The target is a bacterial winged helix-turn-helix transcriptional regulator, and the starting design is a nanobody that rests against its helices and a neighbouring loop. Structures and binding changes throughout are a computer model's predictions, not experimental observations.

Target sequence: MKTRENNTPALTREALESAAHCLRTLAHPIRLQIVALLLSDELTVGDLASACQVTPAAASTHLGLMKDRGILRAERRGREVYYLVDETAVSGIIDCLRNRFGQK

Starting nanobody, numbered sequentially along the chain: QVQLVESGGGLVQPGGSLRLSCAASGFTSDLLQMAWFRQAPGKEREGVSWLNLDFDFATYVDSVKDRFTISRHNANNTVYLQMNMLKPEDTAIYYCAAVKYGRYYRRDEGYDYWGQGTQVTVSS

Structure prediction before any mutation:
């Protein structure tokens, strides 16, 4: 057990600004649904549009925003583009939301 | 500590139908995804169908699309695979799999829990 040095990461002002930016980007029901789906599946834009019940254009807009803000990254696989969760905090955020707001 | 038990396999003629069941027991409340995999003789195990448990969103490998349907009974933690228009190529041992954590993978190494499998044989 390595407990000799207890270095808790600091919530500096810079860290808080970054966290706030991430949270503002996720503050939308469709974007939350997209990241929750992408944590558990590899989906195309069409799959995400279908799952979220939005047009492909609307899905692309949400995906692009989250990619531009560093939450997602894009990978080309053949003729399709797949989006992947790139922000390490997203899984913890979704778990917290599932635990607090999830319905059985 | 999740236990998965498959049932519903058997022998069926080409064009026939089968419905597989996967009953999950143990600490199942935080399962994120369940899936069906299959392994034909002499081949590697491959994904067949995947179900996101947050949104009941299903996907399928291309070879079974429009023939197979994955679904869930909300009351009893049971996932089904309805298999229609069965072909000899669908002959395999079918496995139910589940995962609680992290990143979903379509490949089998992304799954934490596995059933023992149920044989499906499609022959004339």

In CDR2, F55 packs against target Q33, A36 and L37, while F57 covers target L37, L43, D47 and A51. D54 forms a salt bridge with target R98. The nanobody's N52 and its own Q33, in CDR1, hydrogen-bond to target S40. From CDR3, Y104 lies against target S40 and D41, and R106 pairs with D41.

## Variant 1: D54L and F55G

Changing D to L at position 54 and F to G at position 55 is predicted to weaken binding greatly. The variant has no reliable placement on the target. Leucine cannot replace the salt bridge to target R98, and glycine has no side chain to cover target A36 and L37, so either loss could matter.

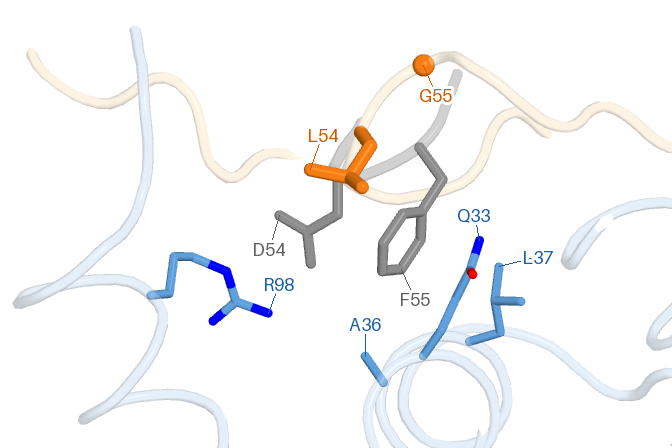
D54L and F55G laid onto the earlier pose, with old side chains gray, new ones orange, and target Q33, A36, L37 and R98 blue. Throughout, dashed lines are the polar contacts of just the one model drawn; only those that persist from model to model count as bonds in the text.

## Variant 2: F55L and G102K

With F to L at position 55 and G to K at position 102, computed binding goes down sharply. No dependable pose emerges. Leucine is hydrophobic but lacks the ring's broad face, and lysine adds bulk where glycine just brushed target L39.

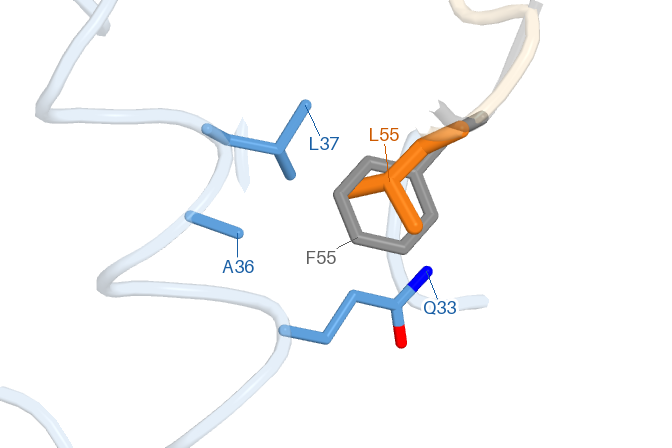
F55L beside target Q33, A36 and L37.

## Variant 3: N52Y and Y104F

This variant, N to Y at position 52 plus Y to F at position 104, scores below the parent sequence. Its placement is uncertain. Tyrosine may be too large for the spot N52 fills by target L37 and S40, while phenylalanine removes a hydroxyl near the polar target S40 and D41.

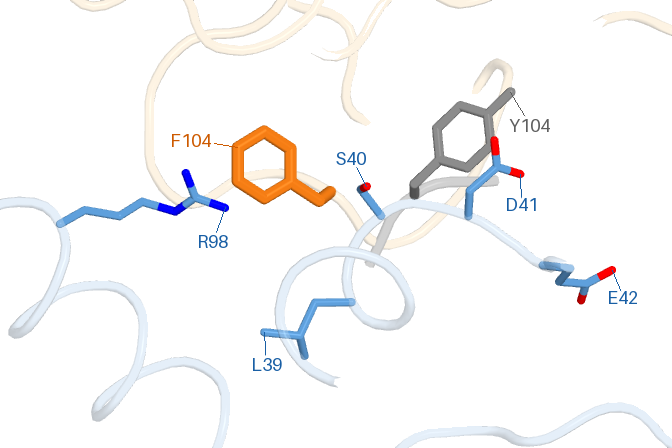
Y104F with target L39, S40, D41, E42 and R98.

## Variant 4: F55Y, F57Y and Y104R

Swapping F to Y at positions 55 and 57, with Y to R at position 104, is predicted to impair binding severely. The model settles on no convincing arrangement. Both rings packed on target L37, where added hydroxyls may be awkward to bury, though the arginine's share is unknown.

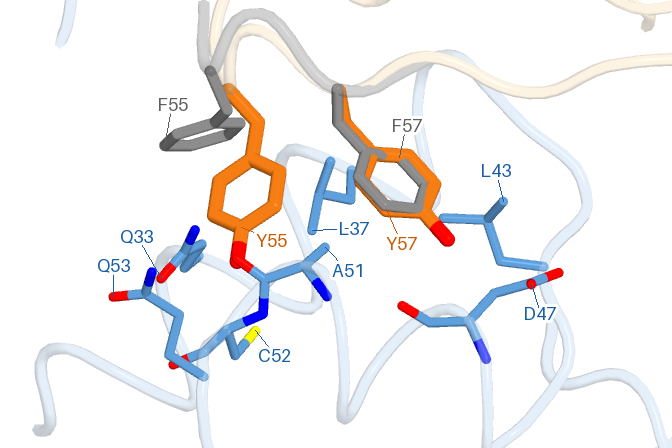
F55Y and F57Y laid onto the earlier pose, near target Q33, L37, L43, D47 and A51.

## Variant 5: Y104R and Y105R

Changing Y to R at both positions 104 and 105 is predicted to strengthen binding greatly. R104 hydrogen-bonds to the backbone of target S40, and R105 grazes target E42 and L84, where tyrosine had no lasting contact. Positive charge plausibly suits this acidic loop. Elsewhere, Y101 gains packing on target D95 and R98, while R106 gives up target D41, which now pairs with R107. Both edits enter the parent sequence.

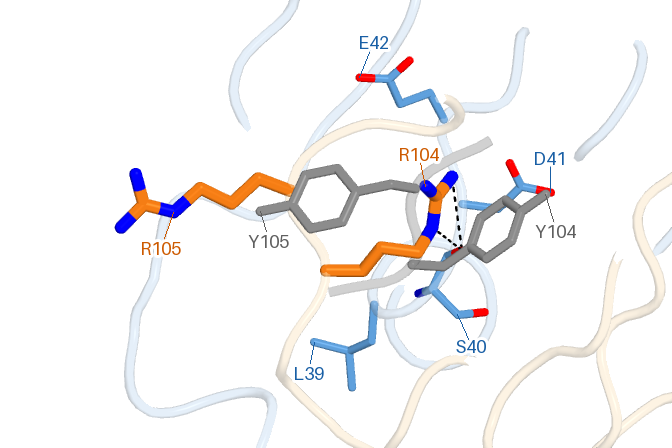
Y104R and Y105R beside target L39, S40, D41 and E42.

## Variant 6: Q33N and F55S

Computed binding goes down steeply with Q to N at position 33 and F to S at position 55. There is no trustworthy pose. The nanobody's Q33 hydrogen-bonded to target S40 and D41, which the shorter asparagine may not reach, and serine offers little to the hydrophobic patch under F55.

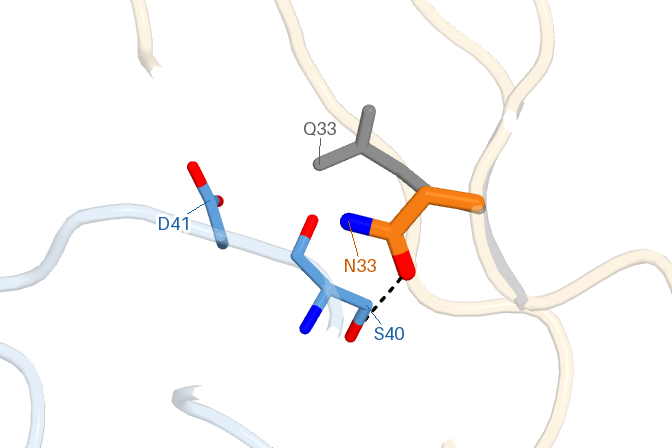
Q33N near target S40 and D41.

## Variant 7: F57K, R105L and R107K

Together, F to K at position 57, R to L at position 105 and R to K at position 107 score far below the parent sequence. The nanobody cannot be placed with confidence. Lysine puts a charge where F57 covered target L37, L43 and A51, and the other edits remove two arginines near target E42.

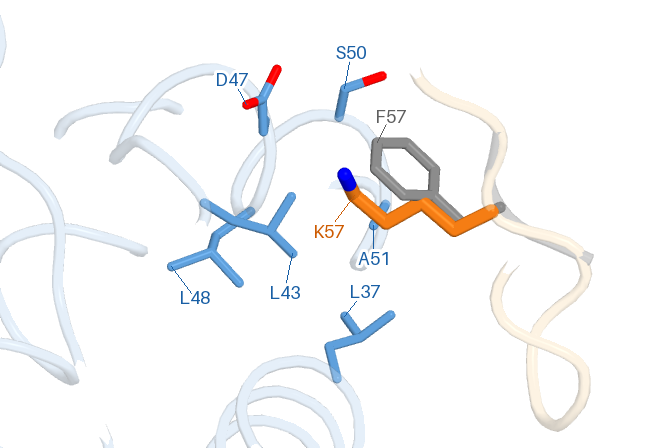
F57K laid onto the earlier pose, among target L37, L43, D47, S50 and A51.

## Variant 8: D54E, Y101I and R107Y

The edits D to E at position 54, Y to I at position 101 and R to Y at position 107 are predicted to weaken binding substantially. E54 keeps the salt bridge to target R98, but the pose shifts. I101 loses tyrosine's contacts along the target helix from S91 to R98, and Y107 loses arginine's hold on target D41 and E42. CDR1 also slips off target S40.

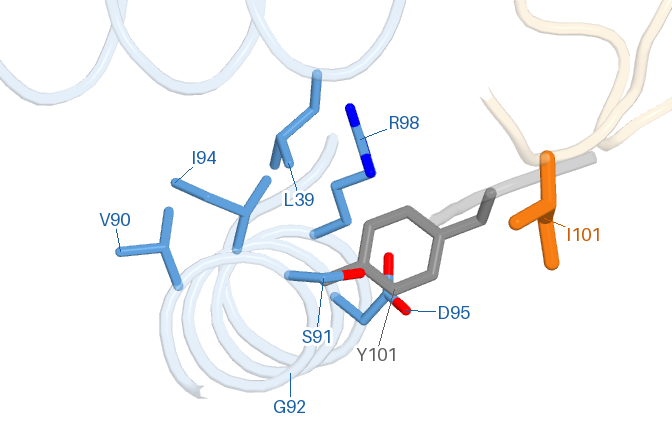
Y101I facing target S91, G92, I94, D95 and R98.

## Variant 9: F57I and Y101I

With F to I at position 57 and Y to I at position 101, computed binding goes down a long way. No reliable pose is found. Two flat rings become branched side chains, which probably fit these surfaces less well, but their effects cannot be separated.

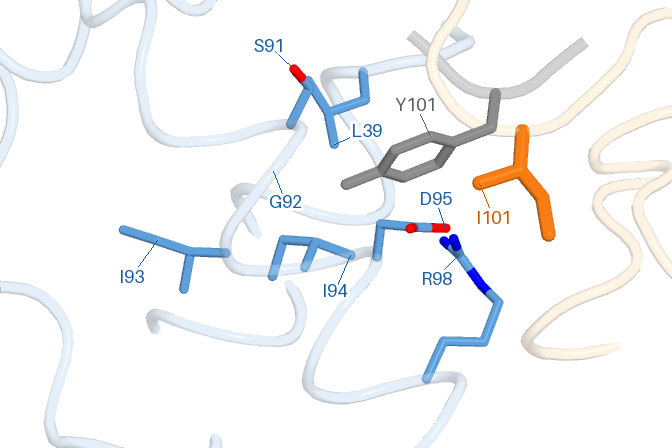
Y101I with target L39, S91, G92, I94, D95 and R98.

## Variant 10: L32F and R105K

Changing L to F at position 32 and R to K at position 105 is predicted to impair binding heavily. F32 packs on target S40 just as leucine did. K105 loses a light touch on target E42 and L84, and R106 stops packing on E42. These modest differences do not readily explain so large a drop.

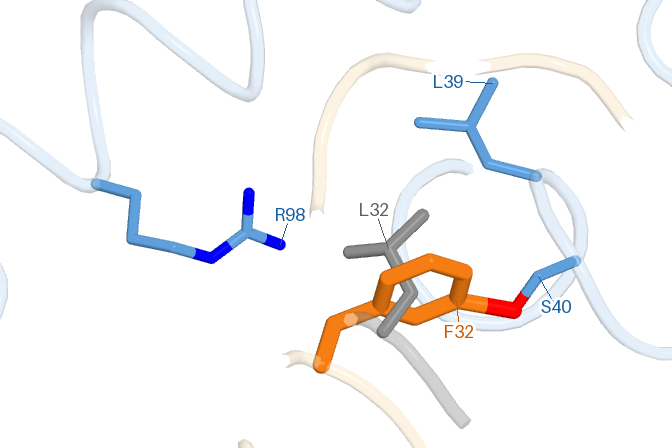
L32F near target L39, S40 and R98.

## Variant 11: L32V and Y101P

The pair L to V at position 32 and Y to P at position 101 scores above the parent sequence. V32 only skims target S40 and R98. P101 packs on target D95 but gives up tyrosine's hydrogen bonds, and F57 loses target L37. The contacts do not explain the gain, though proline may help hold CDR3 in a useful shape. Both edits are carried forward.

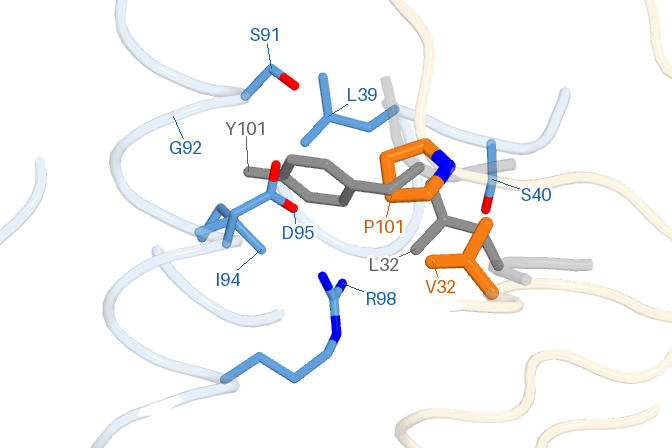
Y101P and L32V with target L39, S40, S91, D95 and R98.

## Variant 12: K100A and D108N

Computed binding goes down with K to A at position 100 and D to N at position 108. Neither position touches the target steadily, before or after, so the effect is presumably indirect. R106 gains a salt bridge with target E42 but also approaches the like-charged target R73.

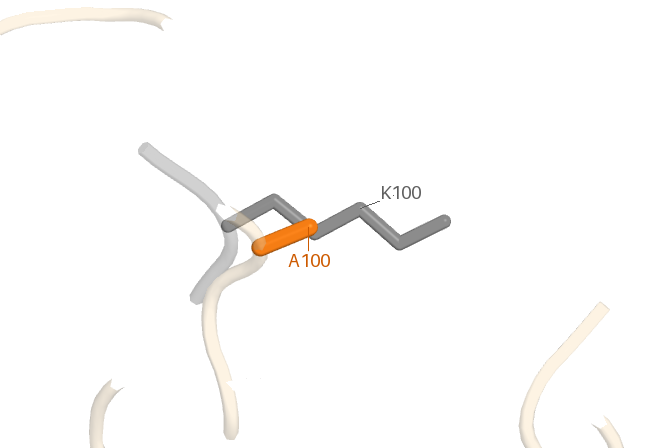
K100A, with no target residue close enough to draw.

## Variant 13: P101Y and R107K

Reverting P to Y at position 101, along with R to K at position 107, is predicted to weaken binding markedly. Y101 packs on target D95, as proline did. K107, however, loses the salt bridge to target D41 and the contacts with E42. Arginine's longer reach and forked tip may matter here as well as its charge.

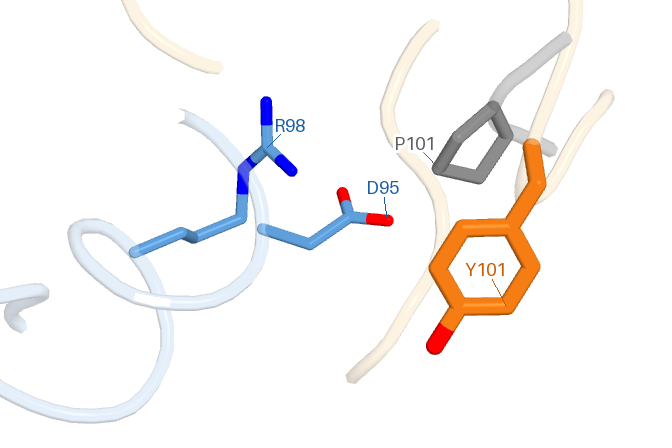
P101Y beside target D95 and R98.

## Variant 14: R104I and R107K

A variant with R to I at position 104 and R to K at position 107 scores below the parent sequence. R104 had come to rest on target L84, whereas I104 lightly touches target L39 and V85. Lysine again fails to bridge to target D41 and merely grazes E42, making it the likelier culprit.

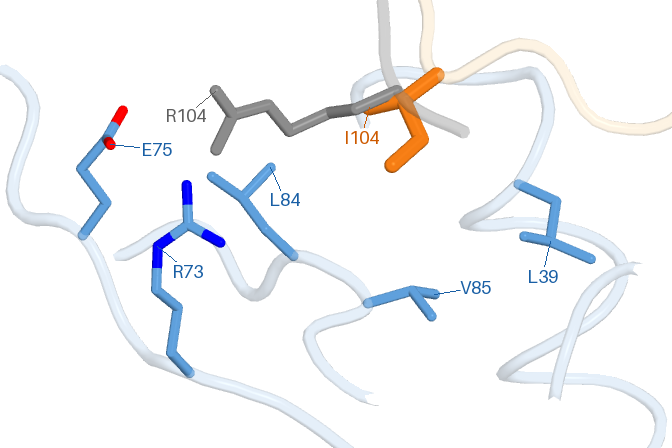
R104I among target L39, R73, E75, L84 and V85.

## Variant 15: F55N and R104G

With F to N at position 55 and R to G at position 104, computed binding goes down drastically. The pose becomes unreliable. Asparagine brings a polar group to target A36 and L37, while glycine removes the packing on target L84 and may loosen CDR3.

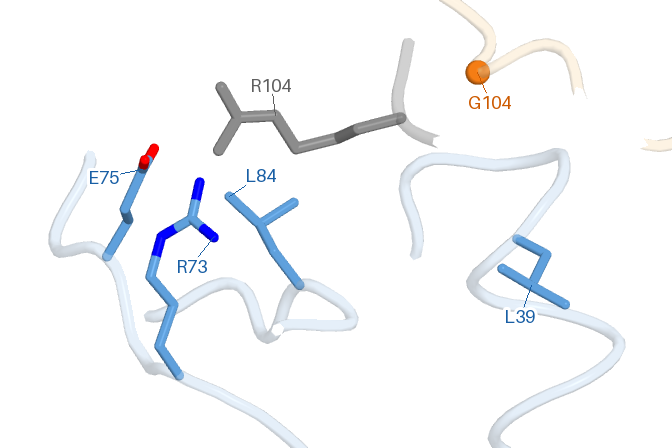
R104G near target L39, R73, E75 and L84.

## Variant 16: D54E, F57L and T59V

Combining D to E at position 54, F to L at position 57 and T to V at position 59 is predicted to impair binding greatly. Again, no firm placement results. The edits look conservative, but leucine may not span target L43, D47, S50 and A51 as the ring did. The longer acid and the lost threonine hydroxyl could also contribute.

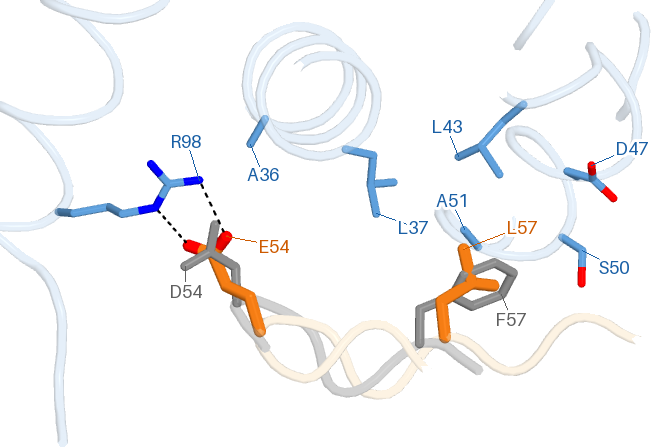
F57L and D54E with target L37, L43, D47, S50, A51 and R98.

## Variant 17: Q33L, R104I and D108N

Changing Q to L at position 33, R to I at position 104 and D to N at position 108 is predicted to improve binding. L33 trades a hydrogen bond to target D41 for packing on target S40 and D41. I104 settles against target L39 and V85, a natural hydrophobic match, and R105 gains a backbone-to-backbone hydrogen bond with L39. N108 stays off the target. Unlike in variant 14, I104 comes with R107 intact, though no single edit can take the credit. All three are kept.

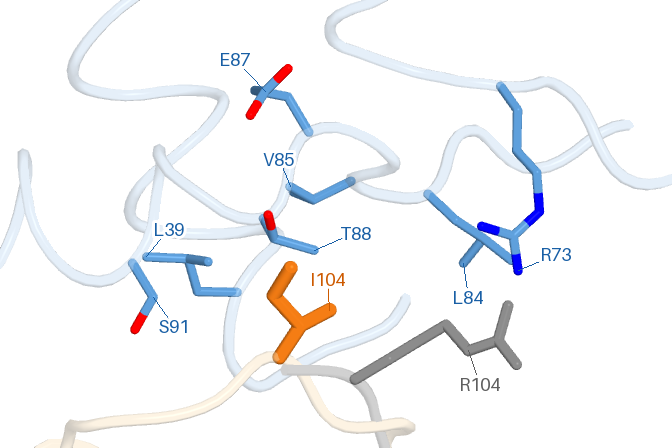
R104I with target L39, R73, L84, V85 and S91.

## What this target wants

Variant 17 is the best design overall. It scores far above the start and has a confidently predicted interface.

Final sequence: QVQLVESGGGLVQPGGSLRLSCAASGFTSDLVLMAWFRQAPGKEREGVSWLNLDFDFATYVDSVKDRFTISRHNANNTVYLQMNMLKPEDTAIYYCAAVKPGRIRRRNEGYDYWGQGTQVTVSS

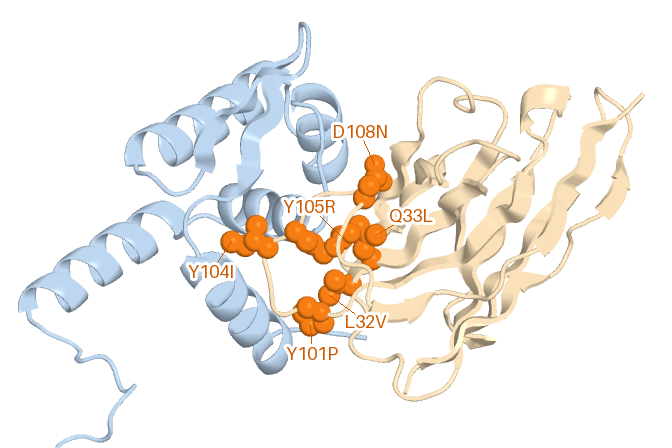
The final complex, with the target pale blue, the nanobody pale orange, and side chains that differ from the start as orange spheres.

In CDR2, the predictions favor phenylalanine at 55 over target A36 and L37, phenylalanine at 57 over target L43 and A51, and aspartate at 54 opposite target R98. Every variant replacing either ring loses its reliable pose, although each also carries other edits.

In CDR3, they favor arginine at 107 for target D41 and E42, with arginine at 105 alongside target L39 and S40. The best design also has isoleucine at 104 against target L39 and V85, proline at 101, and compact hydrophobic side chains at CDR1 positions 32 and 33, all gained in combination.

The predictions argue against smaller or more polar replacements for the two rings, and against treating lysine as a stand-in for arginine. Extra positive charge also calls for care near target R73 and R77, which already lie close to the nanobody's R106.